Antibody design against a phage gp6-like head-tail connector protein

The surface this antibody Fv covers is a set of helices and adjoining loops, where exposed hydrophobic side chains lie among charged ones. It belongs to a phage gp6-like head-tail connector protein from Acinetobacter. All structures here are predictions, and every verdict on binding is computed from them rather than measured.

Target: MSDYNITLEKLKQYLSVVHSRDDQFIESLIQVAIEDVQNCIDRRFDDPTTWGNIALVDPSNNIPAPLEAAVKMVVDDLYHNRSTQFDKSLFDNKTFTRLFSPYRKMGV

Starting design: VH: QVQLLESGGKLVKPGGSLRLSCAASGFTIGDHIMIWIRQAPGKGLEWISYIDGGDDEKIYADSLMGRFTISRDNAKNSLYLQMNSLRTEDTAVYYCARAVNVLEVILNPGKNGSHWGQGTLVTVSS VL: DIVMTQSPLSLPVTPGEPASISCRSSQSPGRSIFALLIEWYLQKPGQSPQLLIYLNLFRASGVPDRFSGSGSGTDFTLKISRVEAEDAGVYYCMQMGEDEYTFGGGTKVEIK

Folding the sequences together gives this model.
């Protein structure tokens, strides 16, 4: 599974974690967060047909910075709750869905 | 290019009513979150209301106490603000704006996701 | 109701020097991802406000790279690494809540 260069090292720096006791846990959270963000926006990063036939992932395997930021923030939330899932979906927050809403115009 | 043009601002007496219009060009208004913001003379920005592009959900600042109504006419590509029971403290420049949508910014890099009109002045005075 | 408190209210700056504007929310966002629900605007004299920063971190199209946003929790910062004459105006933060959008009170940046 691709991590889109959202690496353990990047996440440890973002989380300010200097020890290695949680390394495997953080790695598992990266994949969970990638799936959660993709489900929230109803699009797949590596499937151009979900982006109006625009290749979102660049040749160096990166996604756009706003989506990477969202993935990191989901990892941060999961890490501080010591969980691979939330009690409440991101889809339940109206403000978040309004900013990332897959309006029909976005597919044109 | 995206443009927003407010109109309808004028002098009204307290207790009166006024409808502001915002004509949009360069995009389809029904596909976006649209917002009204006001700025009293010499004061800061105050959010008034928005309307959701998806299901036309409408939200208002509590300070308006139900006196204002946001609406949209997709056939005219226009946004409206109906203001009733006007008070002197409603004196302000009123702006309409298109809100940021992150997916739009990603799909159209180099395009500003937020645009504001030039504003229209409403003066409420006896 | 969310209150956004900006400081300073007025910021005189010498051209070429850095500037920093802070914005504090009265409510914790509850989740880290909601720290992204911050925008920064500039209103130059006689103009409509214009977007500088969206999602707390990202410059809008055409905004110079001397502008940067940061922050988390309740504390957010806009930095200008080297102020230029055209940066004069009033800066506003805005937090997007579920039931309201809330602007800060504004910070007037003056070029000395």
């Amino acid at each position: 599974m691709s991590d889109y260069n959202i690496t353990l090292e990047k996440l440890k720096q973002y989380l300010s974690v200097v020890h290695s006791r949680d390394d495997q846990f953080i790695e598992s959270l990266i994949q969970v967060a990638i799936e959660d963000v993709q489900n929230c926006i109803d699009r797949r990063f590596d499937d151009p047909t979900t982006w109006g036939n625009i290749a979102l992932v660049d040749p160096s395997n990166n996604i756009p910075a706003p989506l990477e930021a969202a993935v990191k923030m989901v990892v941060d939330d999961l890490y501080h709750n010591r969980s691979t899932q939330f009690d409440k979906s991101l889809f339940d927050n109206k403000t978040f869905t309004r900013l990332f809403s897959p309006y029909r115009k976005m597919g044109v | 290019q995206v443009q927003l043009l407010e109109s309808g601002g004028k002098l009204v007496k307290p207790g009166g009513s006024l409808r502001l219009s915002c004509a949009a060009s360069g995009f389809t208004i029904g596909d976006h979150i649209m917002i009204w913001i006001r700025q009293a003379p010499g004061k800061g920005l105050e959010w008034i209301s928005y309307i959701d592009g998806g299901d036309d959900e409408k939200i208002y600042a509590d300070s308006l106490m139900g006196r204002f109504t946001i609406s949209r006419d997709n056939a005219k590509n226009s946004l409206y603000l109906q203001m009733n029971s006007l008070r002197t403290e409603d004196t302000a420049v009123y702006y309409c704006a298109r809100a940021v949508n992150v997916l739009e910014v990603i799909l159209n890099p180099g395009k500003n996701g937020s645009h504001w009109g030039q504003g229209t002045l409403v003066t409420v005075s006896s | 109701d969310i209150v956004m408190t900006q400081s300073p209210l007025s910021l005189p700056v010498t051209p070429g020097e850095p500037a920093s504007i802070s914005c504090r929310s009265s409510q914790s966002p509850g989740r880290s991802i909601f720290a992204l629900l911050i925008e920064w605007y500039l209103q130059k004299p006689g103009q409509s406000p214009q977007l500088l920063i969206y999602l707390n971190l990202f410059r809008a199209s055409g905004v110079p790279d001397r502008f940067s946003g940061s922050g988390s929790g309740t504390d957010f910062t806009l930095k200008i690494s080297r102020v230029e004459a055209e940066d004069a105006g009033v800066y506003y933060c805005m937090q997007m809540g579920e039931d309201e959008y809330t602007f800060g009170g504004g910070t007037k940046v003056e070029i000395k």

Numbering is sequential along each chain. Antibody residues are marked heavy-chain or light-chain, and unmarked residues are the target's. Initially, heavy-chain CDR-H3 lies against W51, L99 and F100, CDR-H2 faces K94 and R98, and light-chain CDR-L1 covers M73, D76 and D77. Each trial mutates the reference, meaning the best design so far.

1. Heavy-chain Y50I + light-chain I33Y is predicted to outperform the starting design. In CDR-H2, heavy-chain I50 still rests against R98 but cannot make the tyrosine's hydrogen bond. In CDR-L1, light-chain Y33 keeps M73 and exchanges A70 and F96 for L90 and N93. A ring with a polar tip plausibly suits this mixed patch, though neither mutation is tested alone. Both enter the reference.

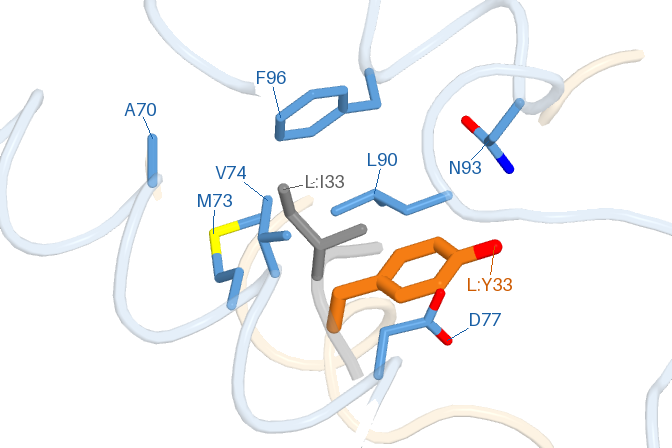
Light-chain I33Y near M73, L90, N93 and F96, with the old side chain gray, the new one orange and target residues blue. Dashes in these pictures mark polar contacts in a single prediction; the text counts only contacts that most of the models share.

2. Heavy-chain N108S + light-chain S32L versus the reference: equivalent in prediction. Heavy-chain position 108, in CDR-H3, loses only a faint contact with R104. Light-chain leucine gives up the serine's hydrogen bond to D76, while neighboring light-chain F34 settles onto M73, L90 and F96, perhaps compensating. The reference stays.

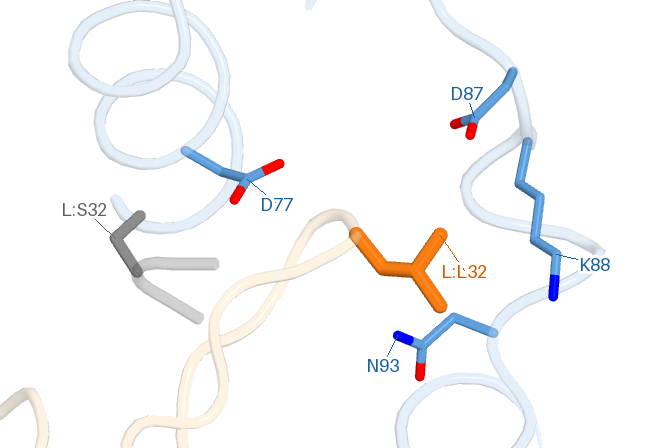
Light-chain S32L near D77, K88 and N93, with the old binder overlaid on the new pose.

3. Benchmarked against the reference, heavy-chain G53M + heavy-chain E57W + light-chain S32K ranks lower for predicted binding. In CDR-H2, heavy-chain M53 reaches S101, but heavy-chain W57 replaces salt bridges to K94 and R98 with simple packing on R98. Light-chain K32 bonds to the Y14 backbone instead of D76. Removing an acid from a basic patch is a likely cost, and all three are discarded.

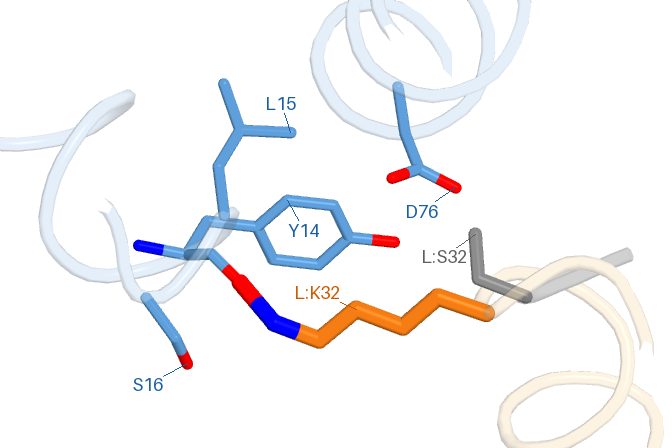
Light-chain S32K with Y14, L15, S16 and D76.

4. Predicted binding holds with light-chain G30A + F34Y. Light-chain position 30 makes no lasting contact as either residue. The new hydroxyl at light-chain 34 turns a glancing contact with N93 into a hydrogen bond, while heavy-chain contacts with R104 disappear. An exposed hydrogen bond may add little because water competes for it. Neither mutation is kept.

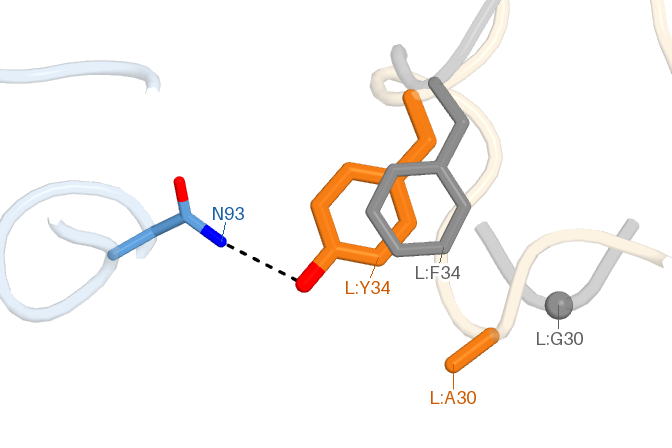
Light-chain G30A + F34Y with N93.

5. The modelled binding of light-chain Y33I + M96I parallels the reference. The restored isoleucine lies against D77 and L90, leaving M73 and N93. In CDR-L3, light-chain I96 keeps T95 but loses L99. Tyrosine at light-chain 33 therefore seems dispensable here, a caution against crediting it alone for trial 1. The reference is unchanged.

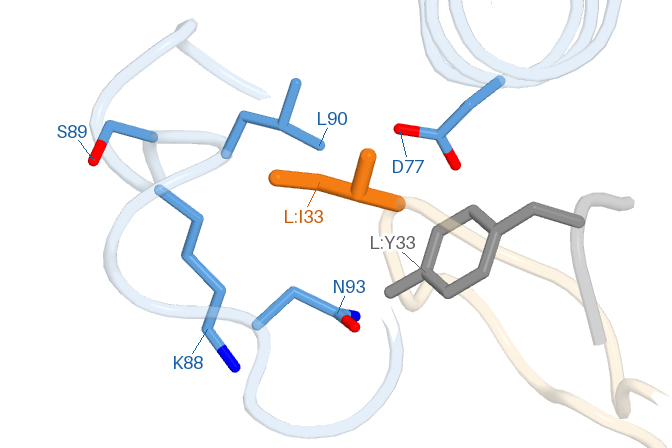
Light-chain Y33I near D77, L90 and N93, with the old binder overlaid on the new pose.

6. Heavy-chain D52I + light-chain S32H versus the reference: worse in prediction. In CDR-H2, isoleucine trades the aspartate's hydrogen bond to Y103 for packing on R98. Light-chain histidine leans on D76 and H80 without the serine's hydrogen bond. Since trial 2 tolerates losing that bond, suspicion falls partly on removing an acid beside R98. Both are dropped.

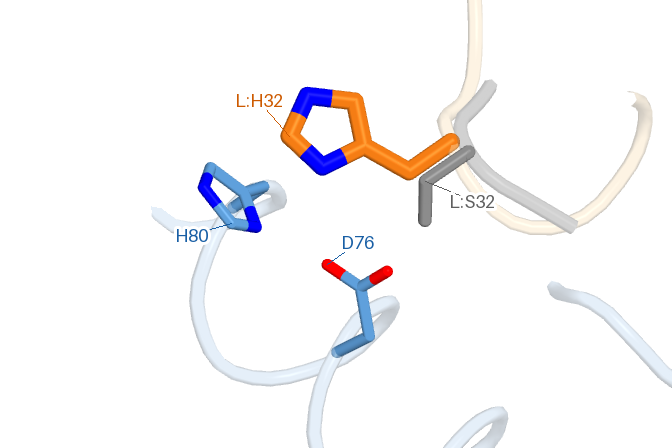
Light-chain S32H with D76 and H80.

7. Against the reference, heavy-chain N101S + light-chain L36I ranks lower for computed binding. The CDR-H3 asparagine hydrogen-bonds to the target's S101 backbone, whereas the shorter serine only grazes L99. Light-chain position 36 contacts M73 either way. Lost reach is a reasonable explanation, although the light-chain E98 salt bridge to K88 also goes. The reference stands.

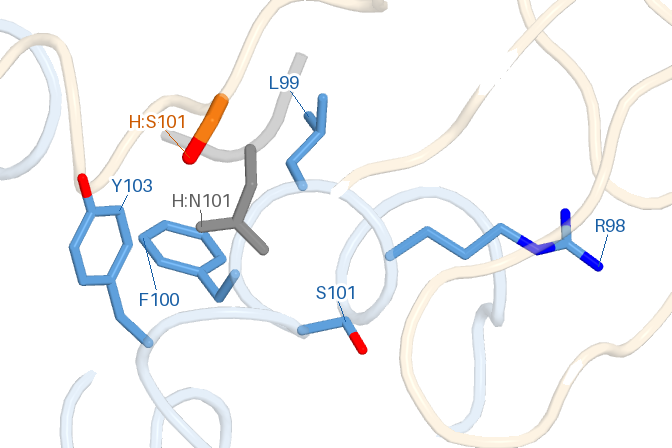
Heavy-chain N101S with L99, S101 and Y103.

8. Predicted binding worsens with heavy-chain L103Y + light-chain G30I + light-chain Y33K. The CDR-H3 leucine sits among I41, W51, F100 and P102; tyrosine leaves I41 and F100 and meets R43, suggesting a poor fit to this hydrophobic pocket. Light-chain K33 abandons M73, L90 and N93, and light-chain I30 finds no partner. Either loss of packing could matter, and nothing is retained.

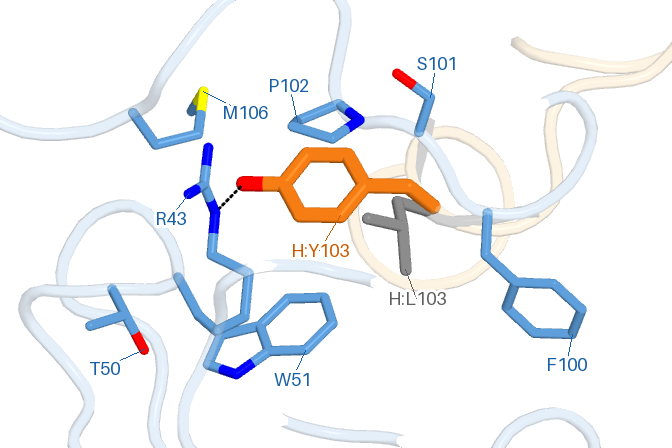
Heavy-chain L103Y with R43, W51, F100 and P102.

9. Heavy-chain I33V + heavy-chain D52E + light-chain F34W is expected to bind better than the reference. Glutamate, one carbon longer than aspartate, exchanges the Y103 hydrogen bond for packing and a salt bridge with R98. In CDR-H1, heavy-chain V33 keeps R98 but releases Y103, and light-chain W34 has no stable contact. Light-chain G97 also gains a backbone hydrogen bond to R98, and light-chain D99 a salt bridge to K94. Better pairing with this basic patch probably helps, though no mutation is isolated. All three join the reference.

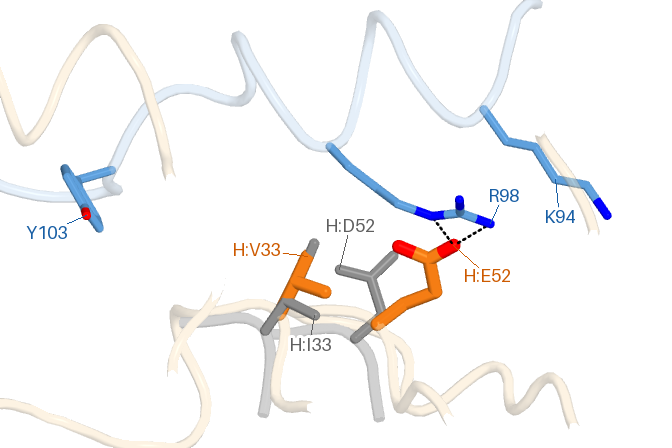
Heavy-chain I33V + D52E with K94, R98 and Y103.

10. Light-chain G97Q + Y101L versus the new reference: predicted to be worse. In CDR-L3, the glycine backbone bonds to T95 and R98, but glutamine keeps only R98. Leucine loses the tyrosine's slight contact with R98, and light-chain E98 and D99 lose bonds to K94. Glycine may permit a loop shape that serves its neighbors. Neither is adopted.

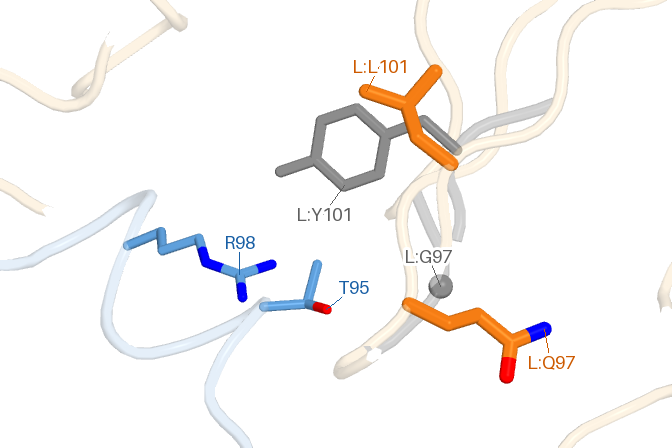
Light-chain G97Q + Y101L with T95 and R98.

11. Benchmarked against the reference, heavy-chain G53P + light-chain E98T + light-chain Y101F ranks far lower for predicted binding. Light-chain E98 forms a salt bridge with K88, lies against N93 and K94, and hydrogen-bonds along that helix; threonine retains just a backbone bond to T95. Light-chain F101 meets R98. Heavy-chain P53 touches Y103, but adjacent heavy-chain E52 stops packing on R98, possibly because proline constrains the loop. The contacts cannot apportion the loss, and the set is rejected.

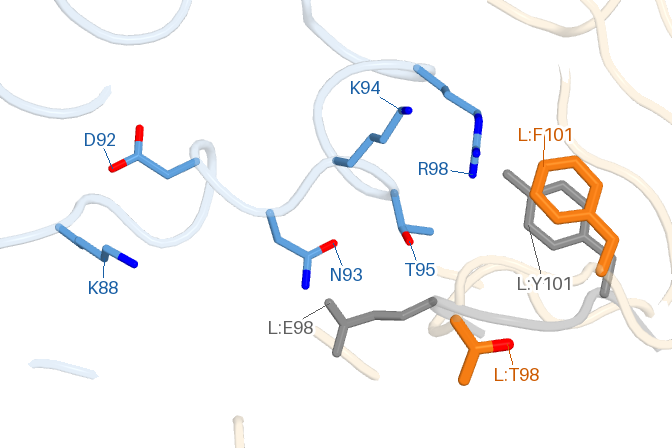
Light-chain E98T + Y101F with K88, K94, T95 and R98.

12. Modelled binding worsens with heavy-chain N101K + L107I. Lysine shifts to P102, giving up the asparagine's bonds to the R98 and S101 backbone. Heavy-chain I107 keeps W51 and adds I54 and M106, while heavy-chain I106 loses W51. Together with trial 7, this suggests that asparagine has the right length for that backbone. The reference remains.

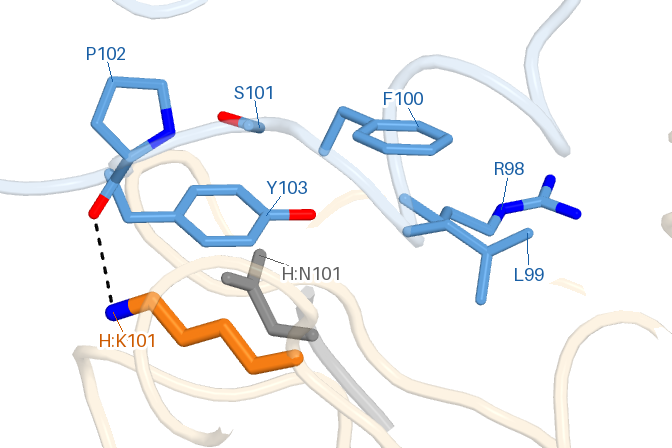
Heavy-chain N101K with R98, S101 and P102.

13. Heavy-chain D31Y + light-chain L55F is predicted to underperform the reference by a wide margin. The CDR-H1 aspartate rests on Y103, whereas tyrosine makes no steady contact. In CDR-L2, phenylalanine presses on P66, L99 and F100, which leucine only brushes. Meanwhile heavy-chain N101 loses S101, heavy-chain L103 loses P102 and light-chain Y54 loses P66, so the added bulk may displace its neighbors. Both are discarded.

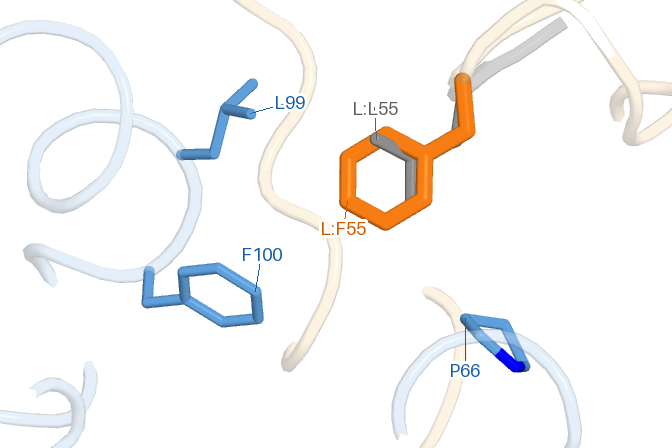
Light-chain L55F with P66, L99 and F100.

14. Heavy-chain L107D + light-chain E98T + light-chain Y101F versus the reference: about equal in prediction. Aspartate leaves W51 for salt bridges with R43 and K105 and a hydrogen bond to Y103. Light-chain T98 again lacks the K88 salt bridge, and light-chain F101 again meets R98. These light-chain mutations also occur in trial 11, so either heavy-chain D107 compensates here, heavy-chain P53 does much of the harm there, or both. The reference is kept.

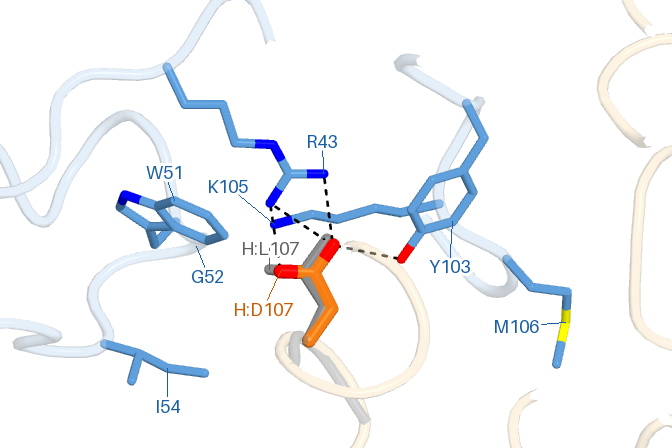
Heavy-chain L107D with R43, W51, Y103 and K105.

15. Against the reference, heavy-chain D31E + light-chain Y33W + light-chain E39Y ranks much lower for computed binding. Heavy-chain E31 swaps Y103 for a salt bridge with R104. Light-chain W33 moves from M73 and L90 to F96, and light-chain Y39 packs against L99, which the glutamate scarcely reaches. Salt bridges from light-chain R31 to D77 and light-chain D99 to K94 vanish, perhaps because larger rings shift the light chain. None is carried forward.

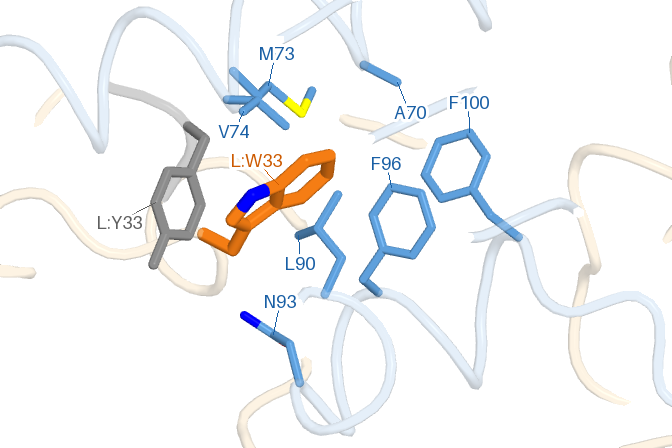
Light-chain Y33W near M73, L90 and F96, with the old binder overlaid on the new pose.

The best design overall comes from trial 9 and carries heavy-chain I33V + Y50I + D52E and light-chain I33Y + F34W. It is predicted to bind better than the start, with a confidently modelled interface.

Final design: VH: QVQLLESGGKLVKPGGSLRLSCAASGFTIGDHVMIWIRQAPGKGLEWISIIEGGDDEKIYADSLMGRFTISRDNAKNSLYLQMNSLRTEDTAVYYCARAVNVLEVILNPGKNGSHWGQGTLVTVSS VL: DIVMTQSPLSLPVTPGEPASISCRSSQSPGRSYWALLIEWYLQKPGQSPQLLIYLNLFRASGVPDRFSGSGSGTDFTLKISRVEAEDAGVYYCMQMGEDEYTFGGGTKVEIK

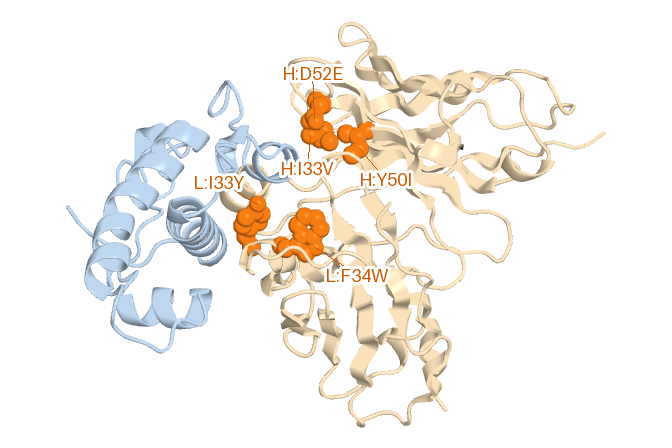
The final complex, target pale blue and binder pale orange, with side chains that differ from the start as orange spheres.

What does this target want from a binder? The predictions favor aliphatic side chains at heavy-chain 102, 103 and 106, covering L99, F100, I41, W51 and L67. They favor acids facing the basic patch: heavy-chain E52 for R98, and heavy-chain E57 and light-chain D99 for K94. Light-chain E98 pairs with K88, though its loss is tolerated in one combination. Heavy-chain N101 and light-chain G97 supply hydrogen bonds involving the backbone. Light-chain 33 accepts tyrosine or isoleucine near L90, while light-chain R31 and S32 meet D77 and D76.

The predictions disfavor replacing the CDR-H2 acids with hydrophobic residues, altering heavy-chain G53, N101 or D31, placing lysine or tryptophan at light-chain 33, and putting aromatic rings at heavy-chain 103 or light-chain 39 and 55. Each of these warnings rests on mutations made in combination, so it remains an inference.